# Mutations in a minibinder designed against beta-hydroxyacyl-ACP dehydratase

The target was beta-hydroxyacyl-ACP dehydratase from the Bacillus cereus group.

Target sequence: MNISELSPSRKPWLMIDKIMELTQTTIVTKKNITNSDYFLEGHFPNYSIFPGMLLLEGVIQSINVFFTIGNIRVKGQAQSVKSRFLKPVIPGDTVIYDVQMLEESNEEEFYFYAIGRVLGSAVFTTKLKFLMEDNQG

Starting binder: QPKEFQAADLDIDLNKGNDKESMGKQMLRVEIAQYGPKSKEDAKSLLKFVKKLESIEELKDSDSKIIKLAAELVAKILEKILENQ

Predicted starting complex, target first:
Amino acid sequence: MNISELSPSRKPWLMIDKIMELTQTTIVTKKNITNSDYFLEGHFPNYSIFPGMLLLEGVIQSINVFFTIGNIRVKGQAQSVKSRFLKPVIPGDTVIYDVQMLEESNEEEFYFYAIGRVLGSAVFTTKLKFLMEDNQG
Amino acid sequence: QPKEFQAADLDIDLNKGNDKESMGKQMLRVEIAQYGPKSKEDAKSLLKFVKKLESIEELKDSDSKIIKLAAELVAKILEKILENQ
């Protein structure tokens, strides 16, 4: 399954590499972090750390794939995020984004909880809210 | 290698009228405190990175408004810090 066919995001702004699992309420994706990653240039001069902004973007892109496959129409951006960043992510790491749609979701508001993991250890967590798009607009 | 890592929190809600300065400082803390930049050179490099994000056309069309806003606000804070020396 080709991420490029399912994700509206395009290179170089493509922060997920592969869909590992997809259910009615979950999506699991991954991103390999390499020394040649475009966004590591200058982050930082003497060492490389994958930006926290891009970890969050990886989750958002995973959720957008989930919406696309589920034919769920939303306003197209996260309305809120609450995140905790726990460990640095560096070249050689593979980040697994384990994303779950929460039961408090309804026809107007969608809530997700995600854990990013490297070798099974949580490197960040985030909770996000999206709003349903009005179909008649 | 990062010298010291501390957990960093981000709590942003676009509908509550969050103070933009507070939002930018939270995201800056995520990128600096977590990743351990320790010098003005690291700050200059982070500014270069967030300006790179602002220039990406695919981000301008992205559904990730929070990321776009965070990059813009972090850039403004870093420019002010570096200008004042």

All structures and binding outcomes described here were predicted by computation, not measured.

## Step 1: V30A

Binder Val30, in helix 1, rested against target Phe85. In the prediction, V30A looked like a step backward, and the starting design remained the baseline. Alanine still reached Phe85 but probably buried less nonpolar surface. Binder Lys52 also lost its salt bridge to target Glu41.

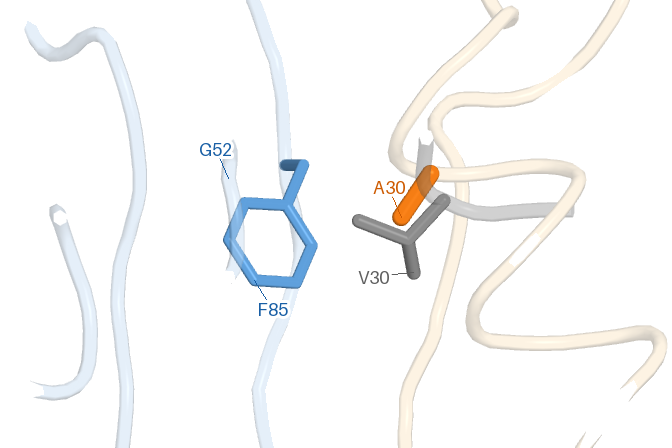
V30A near target Gly52 and Phe85, with the old side chain gray, the new one orange and target residues blue. In every panel, a dashed line is a polar contact in that particular model; some don't hold up in repeat predictions, and the text doesn't count them.

## Step 2: Y35I

Binder loop residue Tyr35 contacted target Ile49 and Pro88. The Y35I variant's predicted engagement remained steady, and the baseline was kept. Isoleucine lay against target Phe44, Tyr47 and Ile49, and its backbone hydrogen-bonded to Tyr47. Binder Gly36 and Pro37 gave up similar contacts, which may have cancelled any gain.

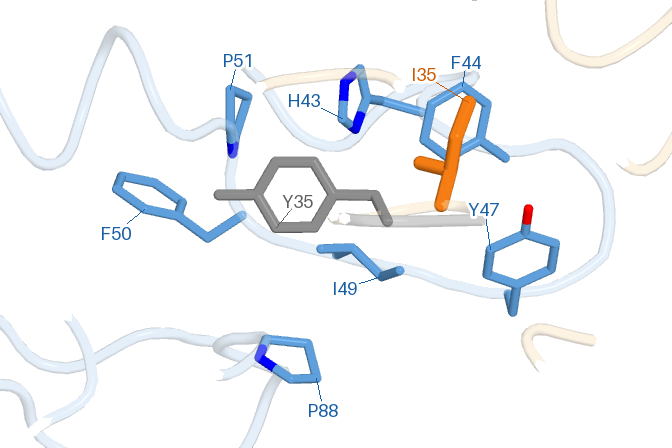
Y35I with target residues including Phe44, Tyr47, Ile49 and Pro88.

## Step 3: I67N

Binder Ile67, in helix 4, sat among target Trp13, Met53 and Leu56. Taken on its own, I67N appeared to disfavor modelled binding and was dropped. Asparagine hydrogen-bonded to target Glu57 and the Met53 backbone, but this short polar side chain apparently could not make up for the lost packing.

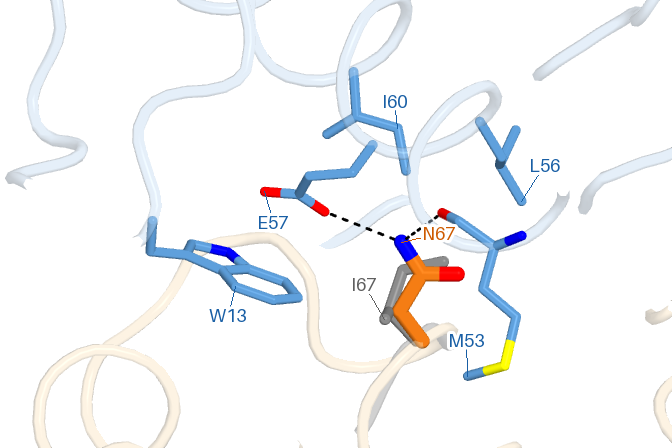
I67N with target Trp13, Met53, Leu56, Glu57 and Ile60.

## Step 4: A7P/I12V/V30A

Binder Ala7, in a loop, touched target Arg84; binder Ile12, in strand 1, paired with the backbone of target Val81; and binder Val30 met target Phe85. Against the baseline, the computed outcome was strongly negative for binding. The mutant could not be placed reliably on the target. Proline beside the strand may have disturbed pairing, but the individual effects were not separable.

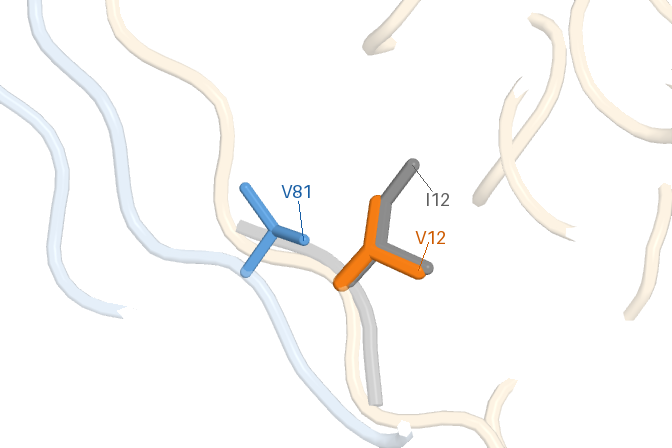
I12V beside target Val81.

## Step 5: E31F

Binder Glu31, in helix 1, lay against target Pro51 and Met53 and hydrogen-bonded to the target backbone at Gly52 and Met53. E31F looked like an improvement in predicted binding and became the baseline. Phenylalanine kept the packing without those bonds, while binder Leu10 and Val30 also reached Met53. This largely nonpolar patch probably suited an aromatic ring better than a carboxylate, which is costly to bury.

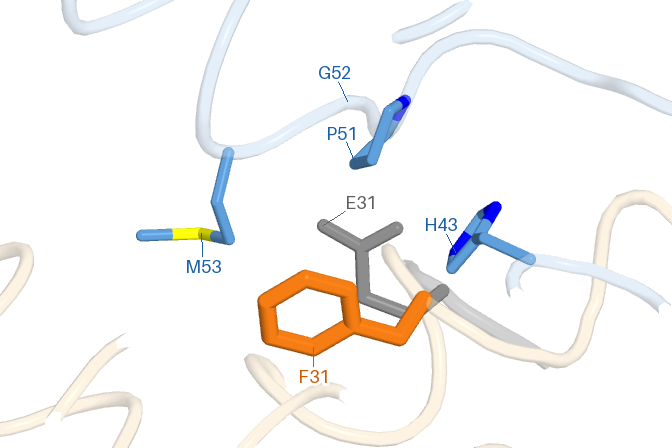
E31F with target His43, Pro51, Gly52 and Met53.

## Step 6: A70P

Binder Ala70, in helix 4, only grazed target Met53. Predicted engagement faded sharply with A70P. Proline made no consistent target contact, and binder Val30 and Phe31 lost packing along target residues 51–53. Lacking a backbone amide hydrogen, proline probably distorted the helix and shifted the surrounding fold.

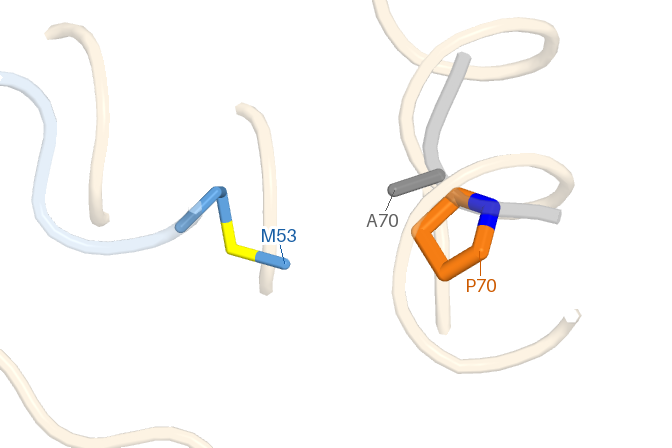
A70P near target Met53.

## Step 7: P2E/A8F/S64D

Binder loop residue Pro2 had no lasting target contact, Ala8 in strand 1 paired with the backbone of target Phe85, and binder loop residue Ser64 hydrogen-bonded to target Trp13 and Glu57. Together, the mutations appeared to disfavor modelled binding severely. No dependable arrangement of the complex emerged. Added bulk on the strand or repulsion between Asp64 and target Glu57 was plausible, but neither was isolated.

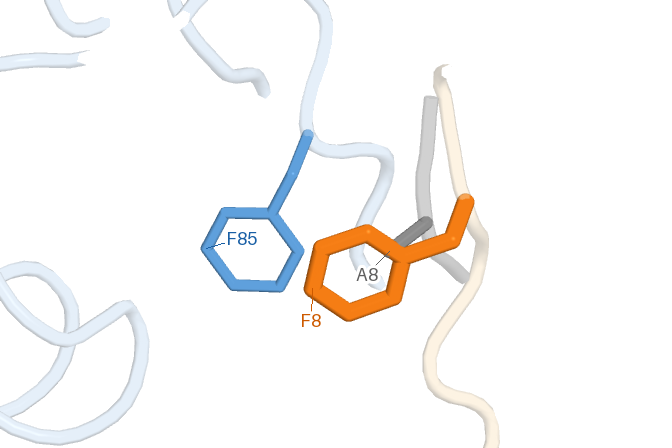
A8F beside target Phe85.

## Step 8: Y35A/D42E/I67Q

Binder Tyr35 touched target Ile49; binder Asp42, in helix 2, met target Phe44 and hydrogen-bonded to Tyr47; and binder Ile67 contacted target Trp13, Met53 and Glu57. The computed comparison with the baseline was negative for binding. Ala35 lost contact and Glu42 only brushed its partners, whereas Gln67 kept its packing and added a hydrogen bond to the Met53 backbone. Loosening around position 42 was a possible cause, though not tested alone.

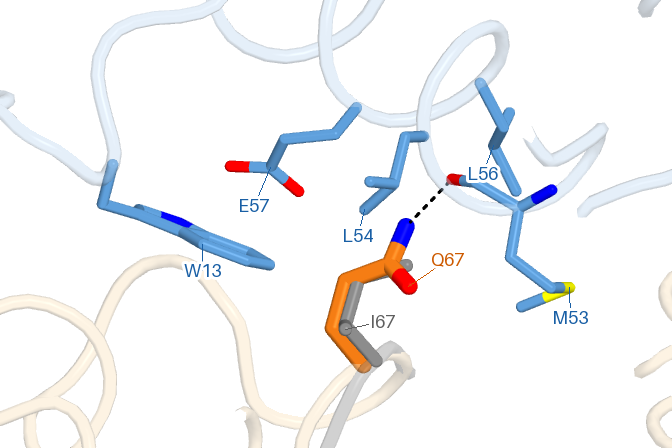
I67Q with target Trp13, Met53, Leu54, Leu56 and Glu57.

## Step 9: L10N

Binder Leu10, in strand 1, leaned on target Met53 and paired with the backbone of target Ser83. In the prediction, L10N looked like a large step backward. The binder's position became too uncertain to assign contacts. Asparagine can make the same backbone bonds, so the nonpolar side chain had probably helped anchor the strand.

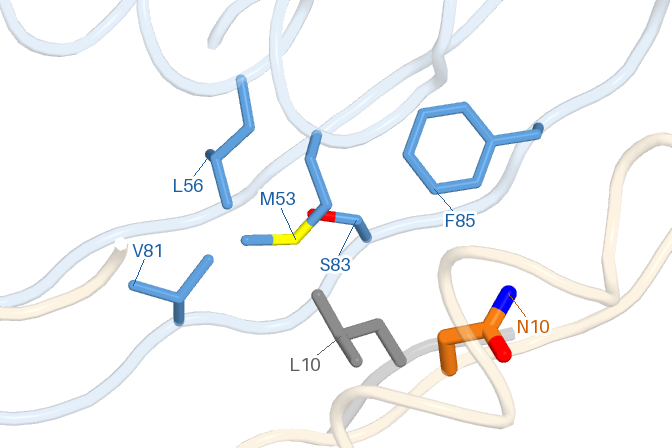
L10N with target Met53, Leu56, Val81, Ser83 and Phe85.

## Step 10: F31P

Binder Phe31 covered target Pro51 and Met53. The F31P variant's expected engagement fell steeply. Proline only skimmed target Pro51, Gly52 and Met53, and binder Ser64 lost its hydrogen bond to target Trp13. Removal of the large ring and strain in helix 1 probably both contributed.

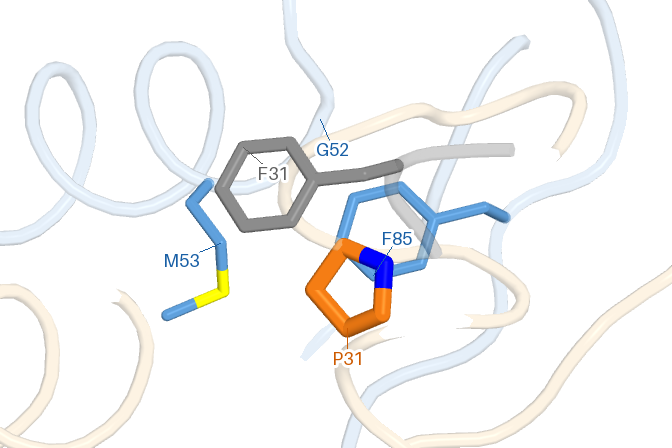
F31P near target Gly52, Met53 and Phe85, with the old binder superimposed on the new pose.

## Step 11: I56L

Binder loop residue Ile56 contacted target Pro12, Tyr38 and Phe39. On its own, I56L appeared to favor predicted binding, and it joined E31F in the baseline. Leucine retained those partners and added target Trp13, while binder Glu58 gained a salt bridge to target Arg10. Branching farther from the backbone likely gave a better fit to this aromatic cluster.

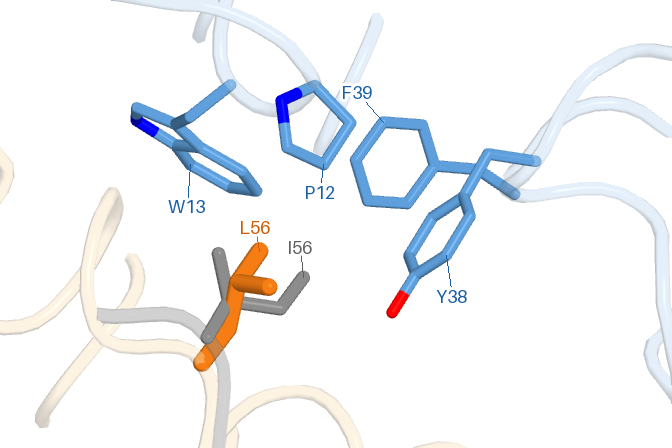
I56L with target Pro12, Trp13, Tyr38 and Phe39.

## Step 12: I32A/Y35A/K52R

Binder Ile32, in helix 1, grazed target Phe44, and binder Tyr35 touched target Pro88. Binder Lys52, in helix 2, lay against target Tyr38, hydrogen-bonded to its backbone and formed a salt bridge with target Glu41. The computed outcome was positive for binding, and all three mutations entered the baseline.

Ala32 lightly touched target His43 and Phe44, and Ala35 had no regular partner. Arg52 stayed against target Tyr38 and bonded to the backbones of both Tyr38 and Glu41. Arginine's broad hydrogen-bonding group may have suited these carbonyls, but the gain could not be assigned to one mutation.

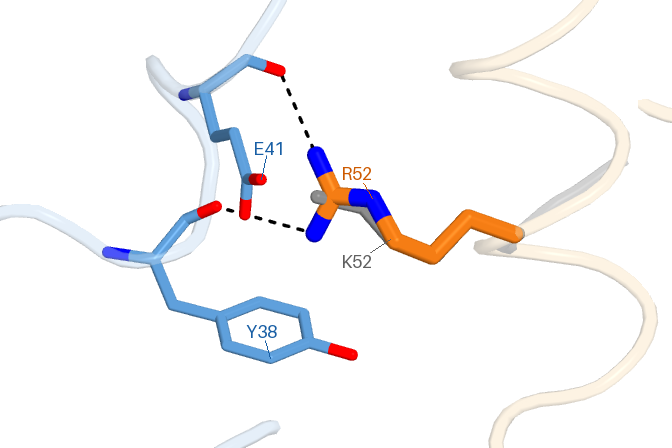
K52R with target Tyr38 and Glu41.

## Step 13: L14S/R52Y/E58F

Binder loop residue Leu14 touched target Gln79 and paired with its backbone, binder Arg52 bonded to target Tyr38 and Glu41, and binder Glu58, in helix 3, lay along target Arg10, Lys11 and Pro12. The mutant looked like a major setback for predicted binding. Ser14 kept the pairing, but Tyr52 merely brushed target Pro12, and Phe58 moved to target Trp13. Losing arginine's hydrogen bonds and an acid beside basic target residues may both have mattered.

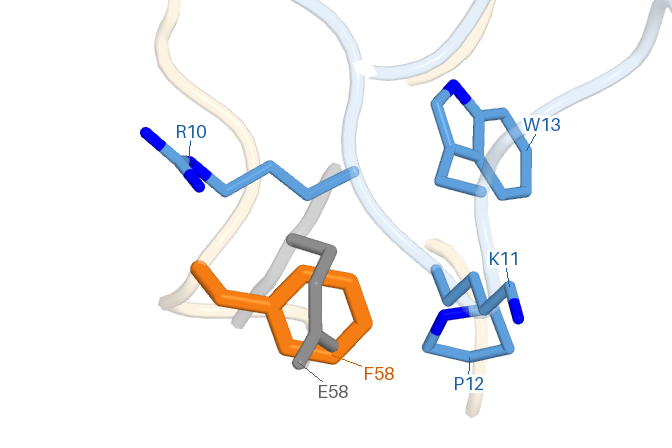
E58F with target Arg10, Lys11, Pro12 and Trp13.

## Step 14: A33G

Binder loop residue Ala33 rested on target Ile49. Modelled engagement held steady with A33G, which was not adopted. Glycine scarcely reached Ile49, suggesting that the methyl contact had contributed little.

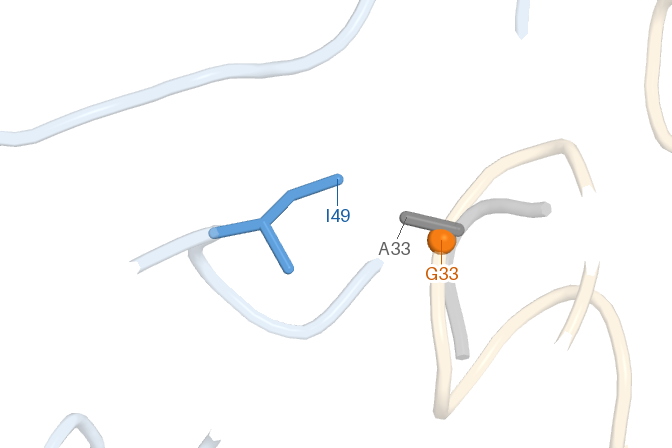
A33G beside target Ile49.

## Step 15: M27F/I67Q/V74A

Binder Met27, in helix 1, touched target Met53; binder Ile67 met target Trp13, Met53 and Glu57; and binder Val74, in helix 4, had no stable target contact. Taken together, the mutations appeared neutral for predicted binding and were not kept. Phe27 still met Met53, and Gln67 hydrogen-bonded to Glu57 and the Met53 backbone. These bonds may have been offset as binder Phe31 left target Pro51 and binder Ser64 left target Trp13.

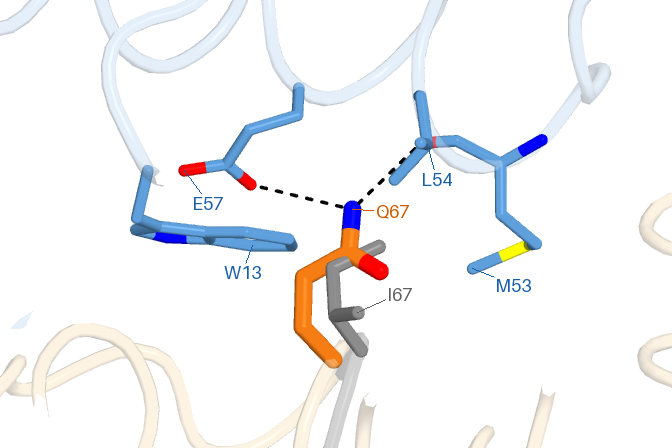
I67Q with target Trp13, Met53, Leu54 and Glu57.

## Step 16: I67Q

Binder Ile67, against target Trp13, Met53 and Glu57, was then changed to glutamine alone. The computed outcome was flat for binding, and isoleucine stayed. Glutamine preserved that packing and hydrogen-bonded to Glu57 and the Met53 backbone. Its extra length probably allowed the packing that asparagine had lost on an earlier baseline, while the polar bonds brought no evident net benefit.

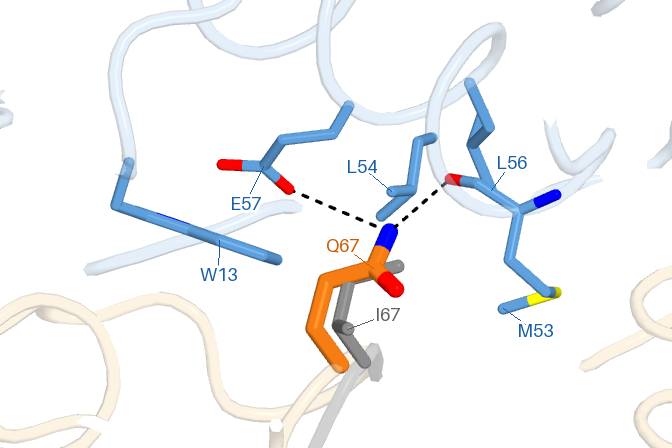
I67Q with target Trp13, Met53, Leu54, Leu56 and Glu57.

## Step 17: F5I

Binder loop residue Phe5 stretched across target Phe85, Leu86, Lys87 and Pro88. F5I looked like an even trade in the prediction, and the baseline stood. Isoleucine retained only a faint touch on Leu86. The contacts did not explain why this loss was tolerated.

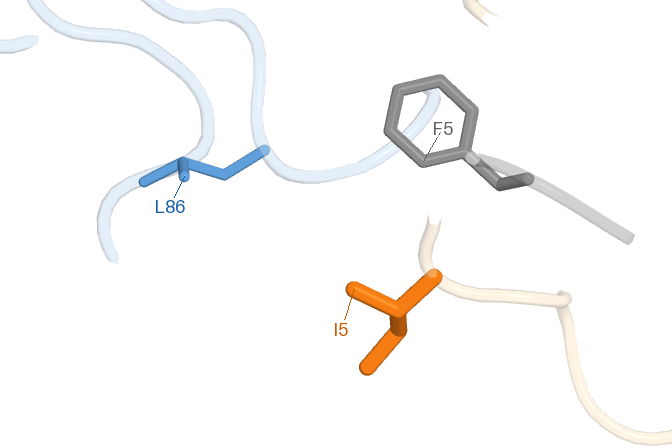
F5I near target Leu86, with the old binder superimposed on the new pose.

## Step 18: D11M

Binder Asp11, in strand 1, lay against target Lys82. The D11M variant's predicted engagement was about unchanged, and it was not carried forward. Methionine also contacted Lys82, suggesting that a negative charge was not needed there.

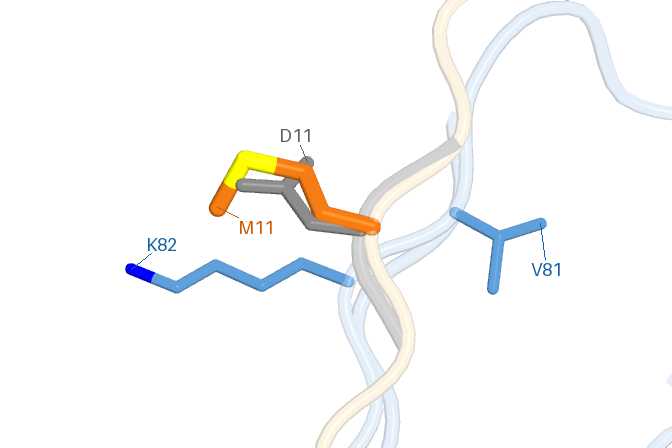
D11M with target Val81 and Lys82.

## The design carrying E31F/I32A/Y35A/K52R/I56L

The best design was the baseline reached at step 12, whose predicted binding was far better than that of the starting binder.

Final binder: QPKEFQAADLDIDLNKGNDKESMGKQMLRVFAAQAGPKSKEDAKSLLKFVKRLESLEELKDSDSKIIKLAAELVAKILEKILENQ

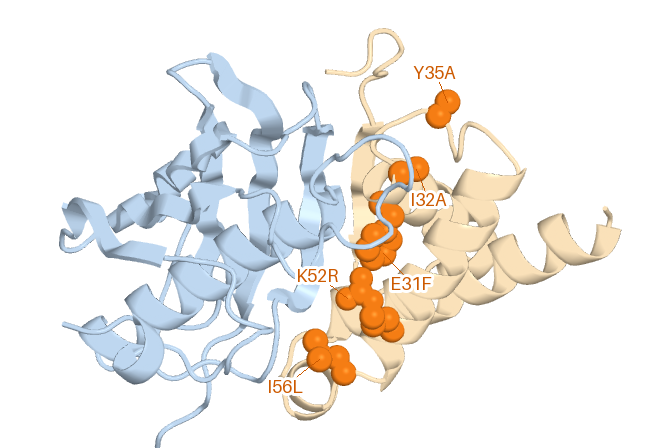
The final complex, with the target pale blue, the binder pale orange and side chains that differ from the start as orange spheres.

## What the predictions favored against this target

The predictions favored a binder strand whose positions 8, 10, 12 and adjoining 14 paired with the backbone of target Phe85, Ser83, Val81 and Gln79. Nonpolar side chains at binder positions 10, 27, 30 and 31 surrounded target Met53, with leucine preferred to asparagine at 10, valine to alanine at 30, and phenylalanine to glutamate or proline at 31. Binder position 67 accepted isoleucine or glutamine, both able to reach target Trp13.

Around target Trp13, Tyr38 and Phe39, leucine was favored at binder position 56. The best design also had binder Arg52 bonded to the target backbone, Asp42 bonded to target Tyr47, Ser64 bonded to target Trp13 and Glu57, and Glu58 beside target Arg10 and Lys11, although these positions were varied only in combinations. Binder positions 5, 11, 33 and 35 tolerated the single substitutions tried.

The predictions argued against proline within the helices, asparagine at packed positions 10 and 67, and trading nonpolar packing for hydrogen bonds.